# Tuning an antibody Fv against a DUF7716 domain-containing protein

The target, a DUF7716 domain-containing protein: MKTIKGFDGLLVIYKELEDAMGFFVDPDFKNEINCINDATYYLSETRDEDFDMEEMEDEYKTWLDYQTFRAIIDNKLEHHPNATRDELLEAVVYYLEEDDFLD

The starting antibody Fv: VH: EVQLVQSGAEVKKPGSSVKVSCKASGYTFSNSSISWVRQAPGQGLEWMGEIVLVFETPYYAQKFQGRVTITADESTSTAYMELSSLRSEDTAVYYCAREPLLEEEDSLYWGQGTLVTVSS VL: NFMLTQPHSVSESPGKTVTISCTRSSGDISRHYSQWYQQRPGSAPTTVIYRHTERQSGVPDRFSGSIDSSSNSASLTISGLKTEDEADYYCQSYDSSEKIAVFGGGTKLTVL

Backbone model:
């Protein structure tokens, strides 16, 4: 399991890891831009970790799976290779609101 | 091993600017932030700001907003802090420090410090 | 913004235990990691404790960190005090929403 500081930490994970299971957040987390920007994220790296974290509902709330997060960033960078950090954040917020990619 | 090596001591006149460098090695430069902290003679540590390296995004303490500029050059793994409109009260040792964005075994590592003396 | 309050100084004899407190003025201390730094005279600070309780590599196990949510404080405890522990100690934490860090005022530890 990795613990990650804010959206900037998620972008470090995107650059360093090609595969993992899913992201979790604190139970009081909300899918709003300020919370997404500053939240603590927890990454399950193995199937056993993912299962254990899913069972700890008092400590972990499921967020995005890793491949979904990666697909959102990949799609934005495919369409705009020079996308800024804030444009990547916007793409994640859009997906959470619209269940679709922002090009 | 993680190392942060800072530029040498400087003597400056009031009203001028100083730019201190901090060269990092021993880790992936983009997976953390570089903070700048100063210490006036006989005083405590004072946080000035940081740069988050993955997209070179700076953040500043309100006290220094408008006078401090923090930048980085990923190709040389070097962060910079520039302080303008210098006053005698800016005489201090300036430290860079690495702050992790991931909570693995990472911890804060400090540069050796750079003495900046502001005098007429 | 918030403040971190430390005692100005503490002293204790070699072999004894000392605890240095660090009280956070606002925001829940358990949601914002705390760090502890040691600074000997004429030297740069070095990390002793990070993430509330984790010991930096090479730091003796007689150094420990803890937090107390009820008092909204962090503590650095040093057991088996040695004269080499005489230094200034700073706590530090974050305001994650404003993306800033704050240091405590520092505590001078004297080992008599």
């Amino acid at each position: 399991m990795k613990t990650i500081k804010g959206f900037d930490g998620l972008l470090v994970i995107y650059k360093e890891l090609e595969d993992a299971m899913g992201f979790f957040v604190d139970p009081d987390f909300k899918n709003e831009i300020n919370c997404i920007n500053d939240a603590t994220y927890y990454l399950s790296e193995t199937r056993d970790e993912d299962f254990d974290m899913e069972e700890m509902e008092d400590e972990y709330k499921t967020w995005l799976d890793y491949q979904t997060f990666r697909a959102i960033i990949d799609n934005k960078l495919e369409h705009h290779p020079n996308a800024t950090r804030d444009e990547l954040l916007e793409a994640v917020v859009y997906y959470l609101e619209e269940d679709d990619f922002l090009d | 091993e993680v190392q942060l090596v800072q530029s040498g001591a400087e003597v400056k006149k009031p009203g001028s600017s100083v730019k201190v460098s901090c060269k990092a090695s021993g880790y992936t430069f983009s997976n953390s932030s570089i903070s700048w902290v100063r210490q006036a003679p006989g005083q405590g540590l004072e946080w000035m700001g940081e740069i988050v390296l993955v997209f070179e995004t700076p953040y500043y303490a309100q006290k220094f907003q408008g006078r401090v500029t923090i930048t980085a050059d990923e190709s040389t793994s070097t962060a910079y802090m520039e302080l303008s409109s210098l006053r005698s009260e800016d005489t201090a040792v300036y430290y860079c420090a690495r702050e992790p964005l991931l909570e693995e075994e990472d911890s804060l590592y400090w540069g050796q410090g750079t003495l900046v003396t502001v005098s007429s | 913004n918030f403040m971190l309050t430390q005692p100005h100084s503490v002293s204790e004899s070699p072999g004894k235990t000392v605890t240095i407190s660090c009280t956070r003025s606002s925001g829940d201390i358990s949601r914002h990691y705390s760090q502890w730094y040691q600074q000997r005279p004429g030297s740069a600070p070095t990390t002793v404790i990070y993430r509330h309780t984790e010991r930096q590599s090479g730091v003796p196990d007689r150094f420990s960190g803890s937090i107390d949510s009820s008092s909204n404080s962090a503590s650095l405890t040093i057991s088996g005090l040695k004269t080499e522990d005489e230094a200034d100690y700073y706590c530090q934490s974050y305001d994650s929403s404003e993306k800033i860090a704050v240091f405590g005022g520092g505590t001078k530890l004297t080992v008599l």

The site comprised a strand (Thr3 to Lys5), a helical stretch with hydrophobic Leu11, Val12 and Ile13 between charged Asp8 and Lys15, and patches around Asp38 and Arg85. Antibody residues are marked VH or VL and numbered sequentially along each chain; unmarked residues belong to the target.

All structures and binding outcomes were computed, not measured. Each mutant was built from and compared with the best design so far, called the reference.

## 1. VH Leu102Asp

VH Leu102, in CDR-H3, rested against Ile4, Val12 and Ile13. If it became aspartate, binding was predicted to be far poorer. No reliable pose emerged for the mutant. The likely cause was a charge placed against hydrophobic side chains, which cannot compensate for the water it must shed.

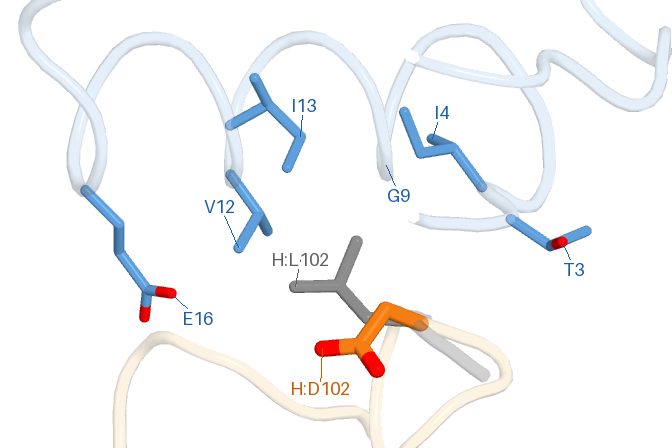
VH Leu102Asp laid onto the earlier pose near Ile4, Val12 and Ile13, with the old side chain gray, the new one orange and target residues blue. Here and below, any dashes link polar atoms that lie close in one sampled model; some don't hold up in repeat predictions, and the text doesn't count them.

## 2. VH Glu103Asp and VL Tyr33His

VH Glu103 lay against Thr3, their backbones hydrogen-bonded, while VL Tyr33 had no steady target contact. The double mutant probably bound more strongly, according to the model, and became the reference. The shorter VH Asp103 kept both interactions, and VL His33 only grazed Thr40. These contacts did not explain the gain, and neither change could be credited alone.

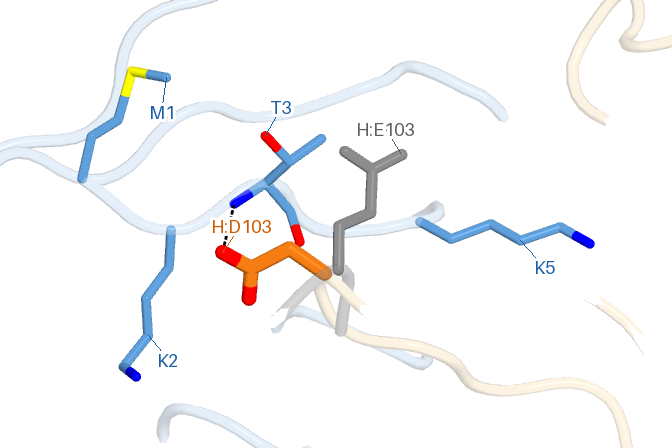
VH Glu103Asp with Lys2, Thr3 and Lys5.

## 3. VH Phe55Arg

VH Phe55, in CDR-H2, touched Leu11, Lys15 and Leu88. After the change to arginine, the antibody was predicted to hold the target more loosely than the reference did. VH Arg55 hydrogen-bonded to the Ala83 backbone and met Arg85 and Leu88. Elsewhere, VL Lys99 gained a salt bridge with Asp38, and VH Val54 lost Lys15. Placing a positive charge beside Arg85 may have outweighed the new bonds.

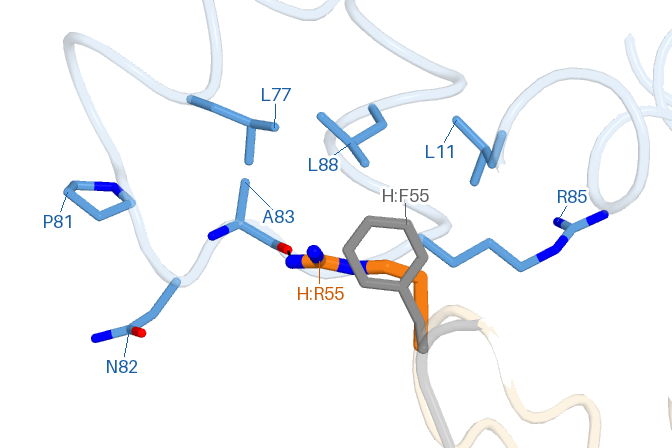
VH Phe55Arg with Leu11, Ala83, Arg85 and Leu88.

## 4. VH Val52Phe

VH Val52 sat against Asp8. If phenylalanine took its place, binding was expected to be comparable, so valine stayed. The ring also met only Asp8, while VH Glu99 gained packing against Lys5 and VH Leu101 lost Val12. There seemed to be room for bulk, but no new partner for it.

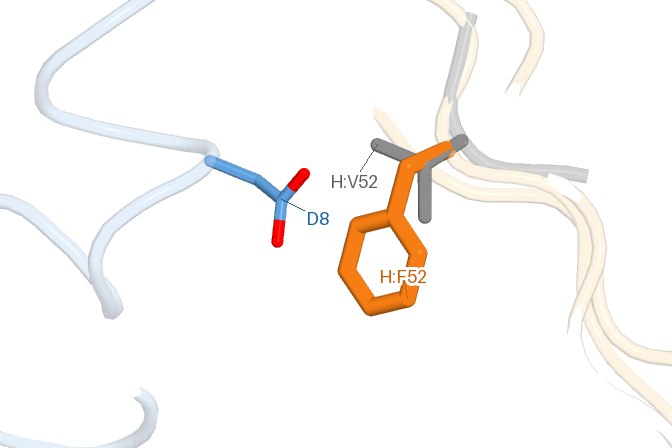
VH Val52Phe beside Asp8.

## 5. VH Glu99Gly

VH Glu99, in CDR-H3, formed a salt bridge with Lys5. The glycine mutant was predicted to bind far less strongly, and it could not be placed confidently on the target. Glycine removed the negative charge and may also have made the loop too flexible to sit well against the strand.

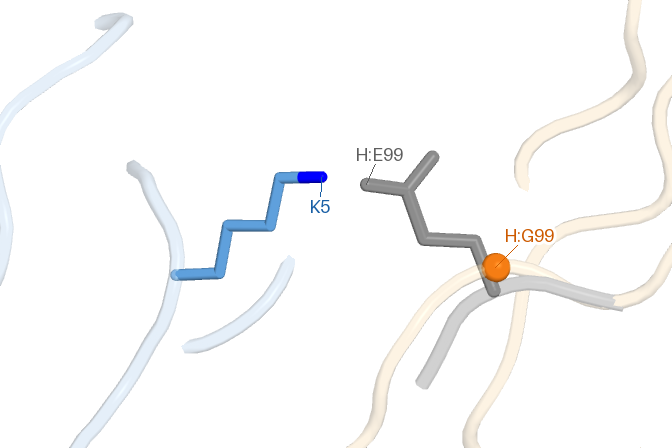
VH Glu99Gly laid onto the earlier pose, beside Lys5.

## 6. VH Ser30Tyr

VH Ser30, in CDR-H1, only brushed Val12 and Glu16. After the change to tyrosine, the modelled grip was about as tight as that of the reference, which stayed in place. The ring lay across Val12, Lys15 and Glu16, but this wider contact brought no clear benefit.

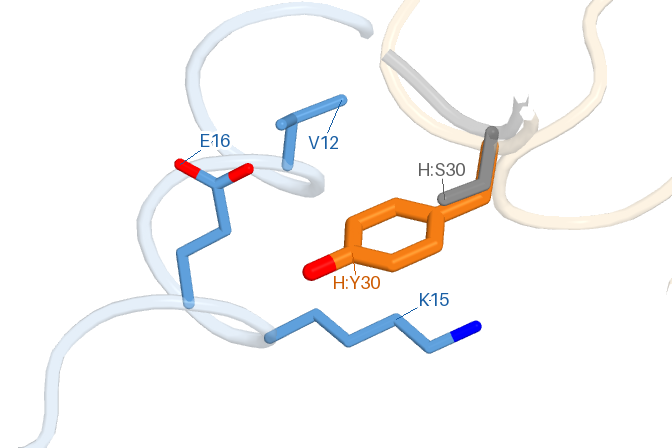
VH Ser30Tyr with Val12, Lys15 and Glu16.

## 7. VL Ser96Tyr

VL Ser96, in CDR-L3, touched Asp38 and hydrogen-bonded to it. If it became tyrosine, binding was predicted to be poorer. VL Tyr96 still touched Asp38 but lacked the hydrogen bond. The long ring probably carried its hydroxyl out of position and may have fitted awkwardly.

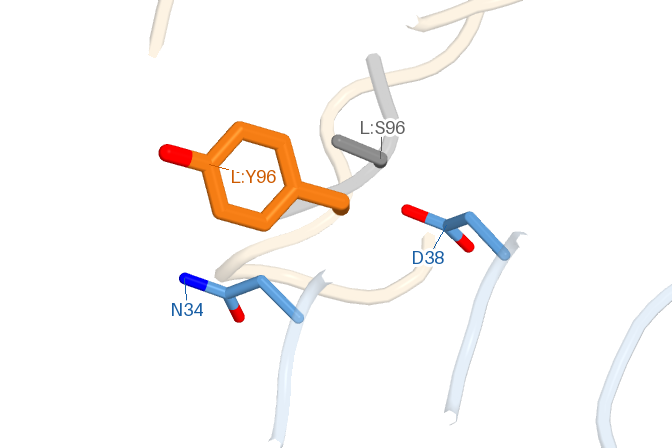
VL Ser96Tyr with Asn34 and Asp38.

## 8. VH Phe55Pro

Proline replaced the VH Phe55 ring that contacted Leu11, Lys15 and Leu88. This mutant probably bound more strongly, as modelled, and became the reference. VH Pro55 and VH Thr57 both settled against Arg85, and framework residue VH Glu74 gained a salt bridge with Lys15, although VH Leu101 lost Val12. Because proline restricts the backbone, it may have set CDR-H2 in a shape that let other residues reach the target.

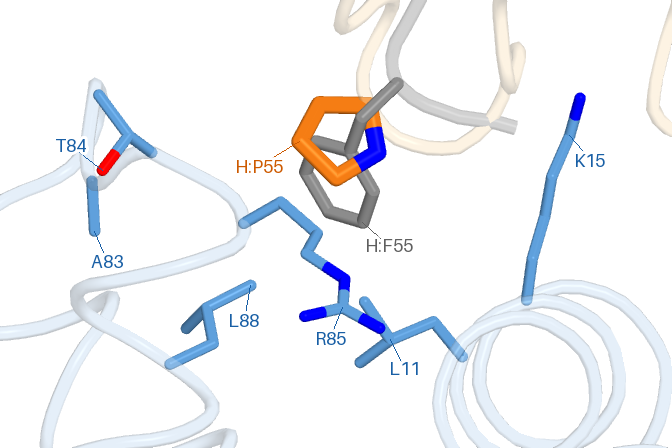
VH Phe55Pro with Leu11, Lys15, Arg85 and Leu88.

## 9. VH Ser30Tyr

Tyrosine was tried again at VH Ser30, which now skimmed Val12, Lys15 and Glu16. After this change, the antibody was expected to hold on more tightly than the reference, and the mutant took its place. VH Tyr30 pressed against those same residues, while VH Asn31 lost Val12. The same change had been neutral before VH Pro55 arrived, so the proline perhaps adjusted how the ring met the helix.

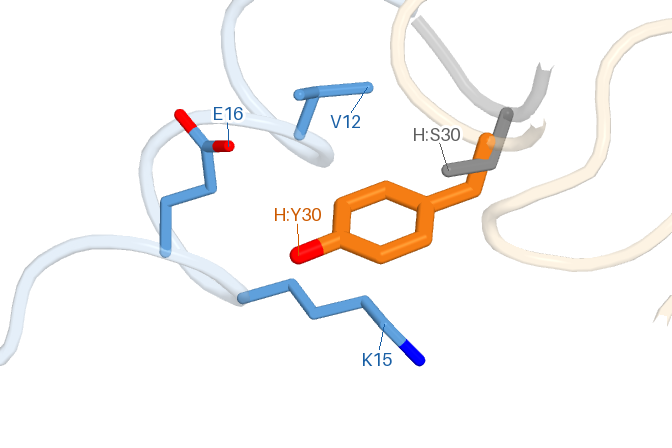
VH Ser30Tyr beside Val12, Lys15 and Glu16.

## 10. VH Asp103Glu and VL Ser97Pro

VH Asp103 touched Lys2 and Thr3 and hydrogen-bonded to the latter; VL Ser97 scarcely reached Asn34. If both changes were made, predicted binding was comparable, and neither was kept. VH Glu103 retained the backbone pairing with Thr3 but lost Lys2 and another hydrogen bond to the Thr3 backbone. VL Pro97 met Asn34 and bonded through its backbone to Asn37, while VL Ser96 lost Asp38. Gains and losses may have cancelled.

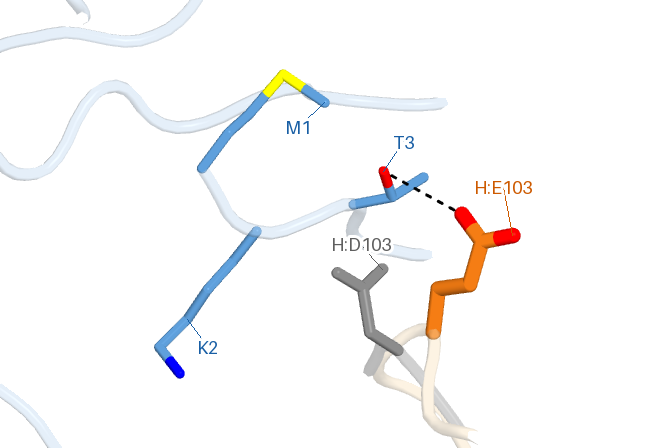
VH Asp103Glu with Met1, Lys2 and Thr3.

## 11. VH Val52Phe and VL Tyr94Asp

VH Val52 contacted Asp8, and VL Tyr94 hydrogen-bonded to Lys5. The double mutant was predicted to bind more strongly and became the reference. VH Phe52 stayed on Asp8, whereas VL Asp94 had no lasting target contact, so the contacts did not explain the gain. VH Val52Phe alone had been neutral, but in an earlier design, which left the contribution of each change unresolved.

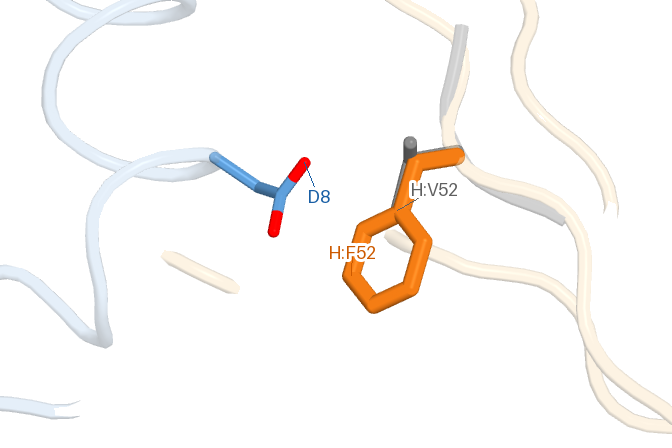
VH Val52Phe with Asp8.

## 12. VL Ser96His

In this reference, VL Ser96 rested on Asp38 without a hydrogen bond. After the change to histidine, the computed hold was about as tight as before, and serine stayed. VL His96 also rested on Asp38. Unlike the earlier tyrosine mutant, this one had no hydrogen bond to lose and a smaller ring to accommodate, either of which might explain the tolerance.

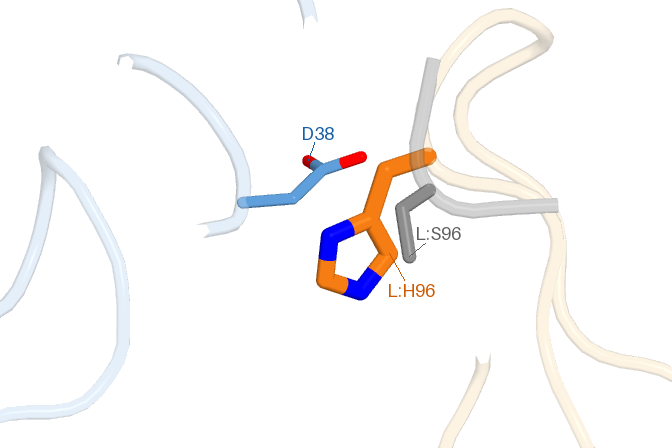
VL Ser96His beside Asp38.

## 13. VH Val54Thr

VH Val54 nestled among Leu11, Val12 and Lys15. If threonine replaced it, binding was expected to be poorer. VH Thr54 touched the same residues. Threonine has nearly the shape of valine, with a hydroxyl in place of a methyl, so the penalty probably came from burying a polar group on a hydrophobic surface.

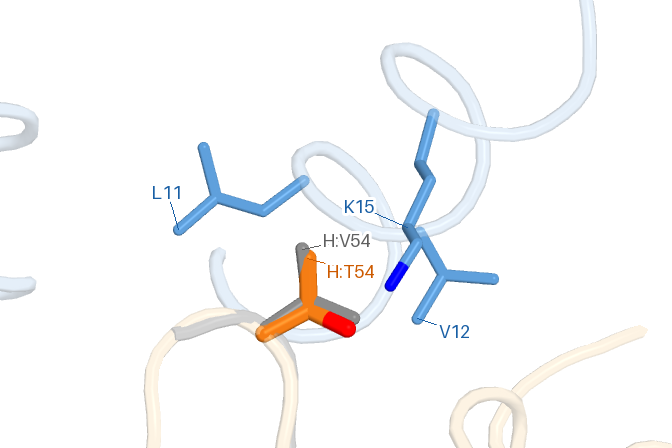
VH Val54Thr with Leu11, Val12 and Lys15.

## 14. VH Pro55His and VL Lys99His

VH Pro55 leaned on Arg85, while VL Lys99 formed a salt bridge with Asp8 but sat near the like charge of Arg85. The double mutant probably bound less strongly, by the model's estimate. VH His55 kept Arg85 and hydrogen-bonded to Asp8; VL His99 lost the salt bridge and only grazed Asn37 and Arg85. VH Val54 also lost Lys15 and VH Thr57 lost Arg85, suggesting that CDR-H2 had shifted, though either change could have contributed.

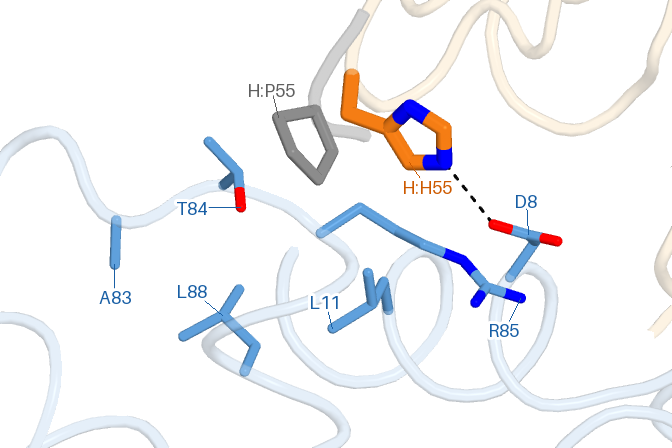
VH Pro55His with Asp8, Leu11, Arg85 and Leu88.

## 15. VH Phe52Val and VH Pro55Phe

VH Phe52, against Asp8, and VH Pro55, against Arg85, both returned to their starting residues. After these changes, the antibody was predicted to hold on far more loosely than the reference. VH Val52 kept Asp8, VH Phe55 met Leu11 and Leu88, and VH Tyr30 gained a hydrogen bond to Glu16. Once again, VH Val54 lost Lys15 and VH Thr57 lost Arg85. That pattern fitted a loop-shaping role for proline, although the two reversions were not separated.

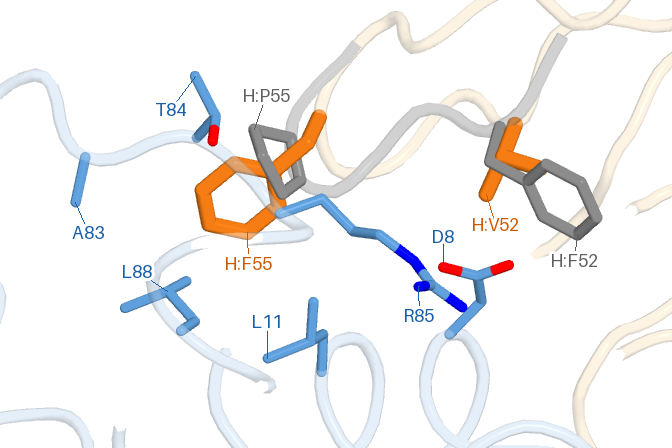
VH Pro55Phe and VH Phe52Val with Asp8, Leu11, Arg85 and Leu88.

## 16. VL Ser96Ala and VL Lys99His

VL Ser96 touched Asp38, and VL Lys99 paired with Asp8 close to Arg85. If both were changed, binding was expected to be comparable, so the reference stood. VL Ala96 kept Asp38 and made a backbone hydrogen bond to Asn37, while VL His99 only skimmed Asn37 and Arg85. The new bond, or reduced repulsion from Arg85, may have offset the lost salt bridge. This made VH Pro55His the likelier source of the loss in mutant 14.

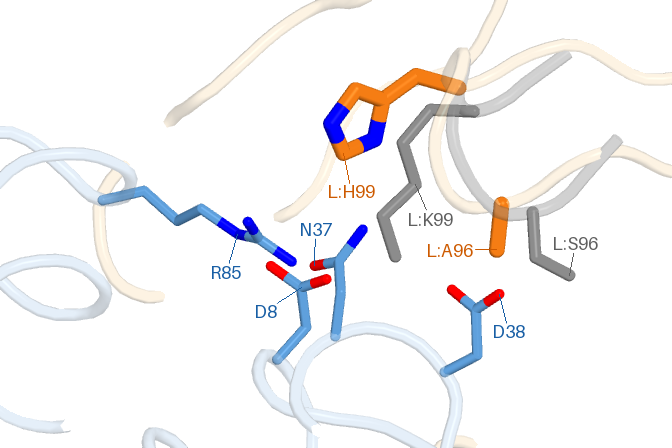
VL Ser96Ala and VL Lys99His with Asp8, Asn37, Asp38 and Arg85.

## The best design and what the target favored

The best design was mutant 11: VH: EVQLVQSGAEVKKPGSSVKVSCKASGYTFYNSSISWVRQAPGQGLEWMGEIFLVPETPYYAQKFQGRVTITADESTSTAYMELSSLRSEDTAVYYCAREPLLDEEDSLYWGQGTLVTVSS VL: NFMLTQPHSVSESPGKTVTISCTRSSGDISRHHSQWYQQRPGSAPTTVIYRHTERQSGVPDRFSGSIDSSSNSASLTISGLKTEDEADYYCQSDDSSEKIAVFGGGTKLTVL

It carried VH Ser30Tyr, VH Val52Phe, VH Phe55Pro, VH Glu103Asp, VL Tyr33His and VL Tyr94Asp. Its interface was modelled with confidence, and its predicted binding was far better than that of the starting antibody.

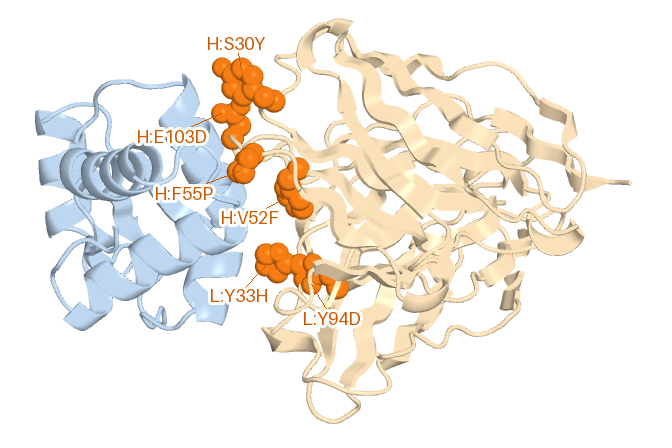
The whole final complex, with the target pale blue, the antibody pale orange and side chains that differ from the start as orange spheres.

The predictions favored an interface carried mainly by VH. In CDR-H3, that meant hydrophobic VH Leu102 against Ile4, Val12 and Ile13, and acidic VH Glu99 opposite Lys5, with the backbones of VH Leu101 and VH Asp103 bonded to the strand. In CDR-H2, they favored nonpolar VH Val54 on the helix and rigid VH Pro55 beside Arg85. With that proline present, aromatic VH Tyr30 helped over Val12 and Lys15.

VH position 52 accepted valine or phenylalanine. VL position 96 tolerated histidine, or alanine when paired with VL His99. The changes to avoid, by these predictions, were charged or polar groups on the hydrophobic patch, loss of the VH Glu99 salt bridge, arginine or phenylalanine instead of proline at VH position 55 (and probably histidine too), and tyrosine at VL position 96.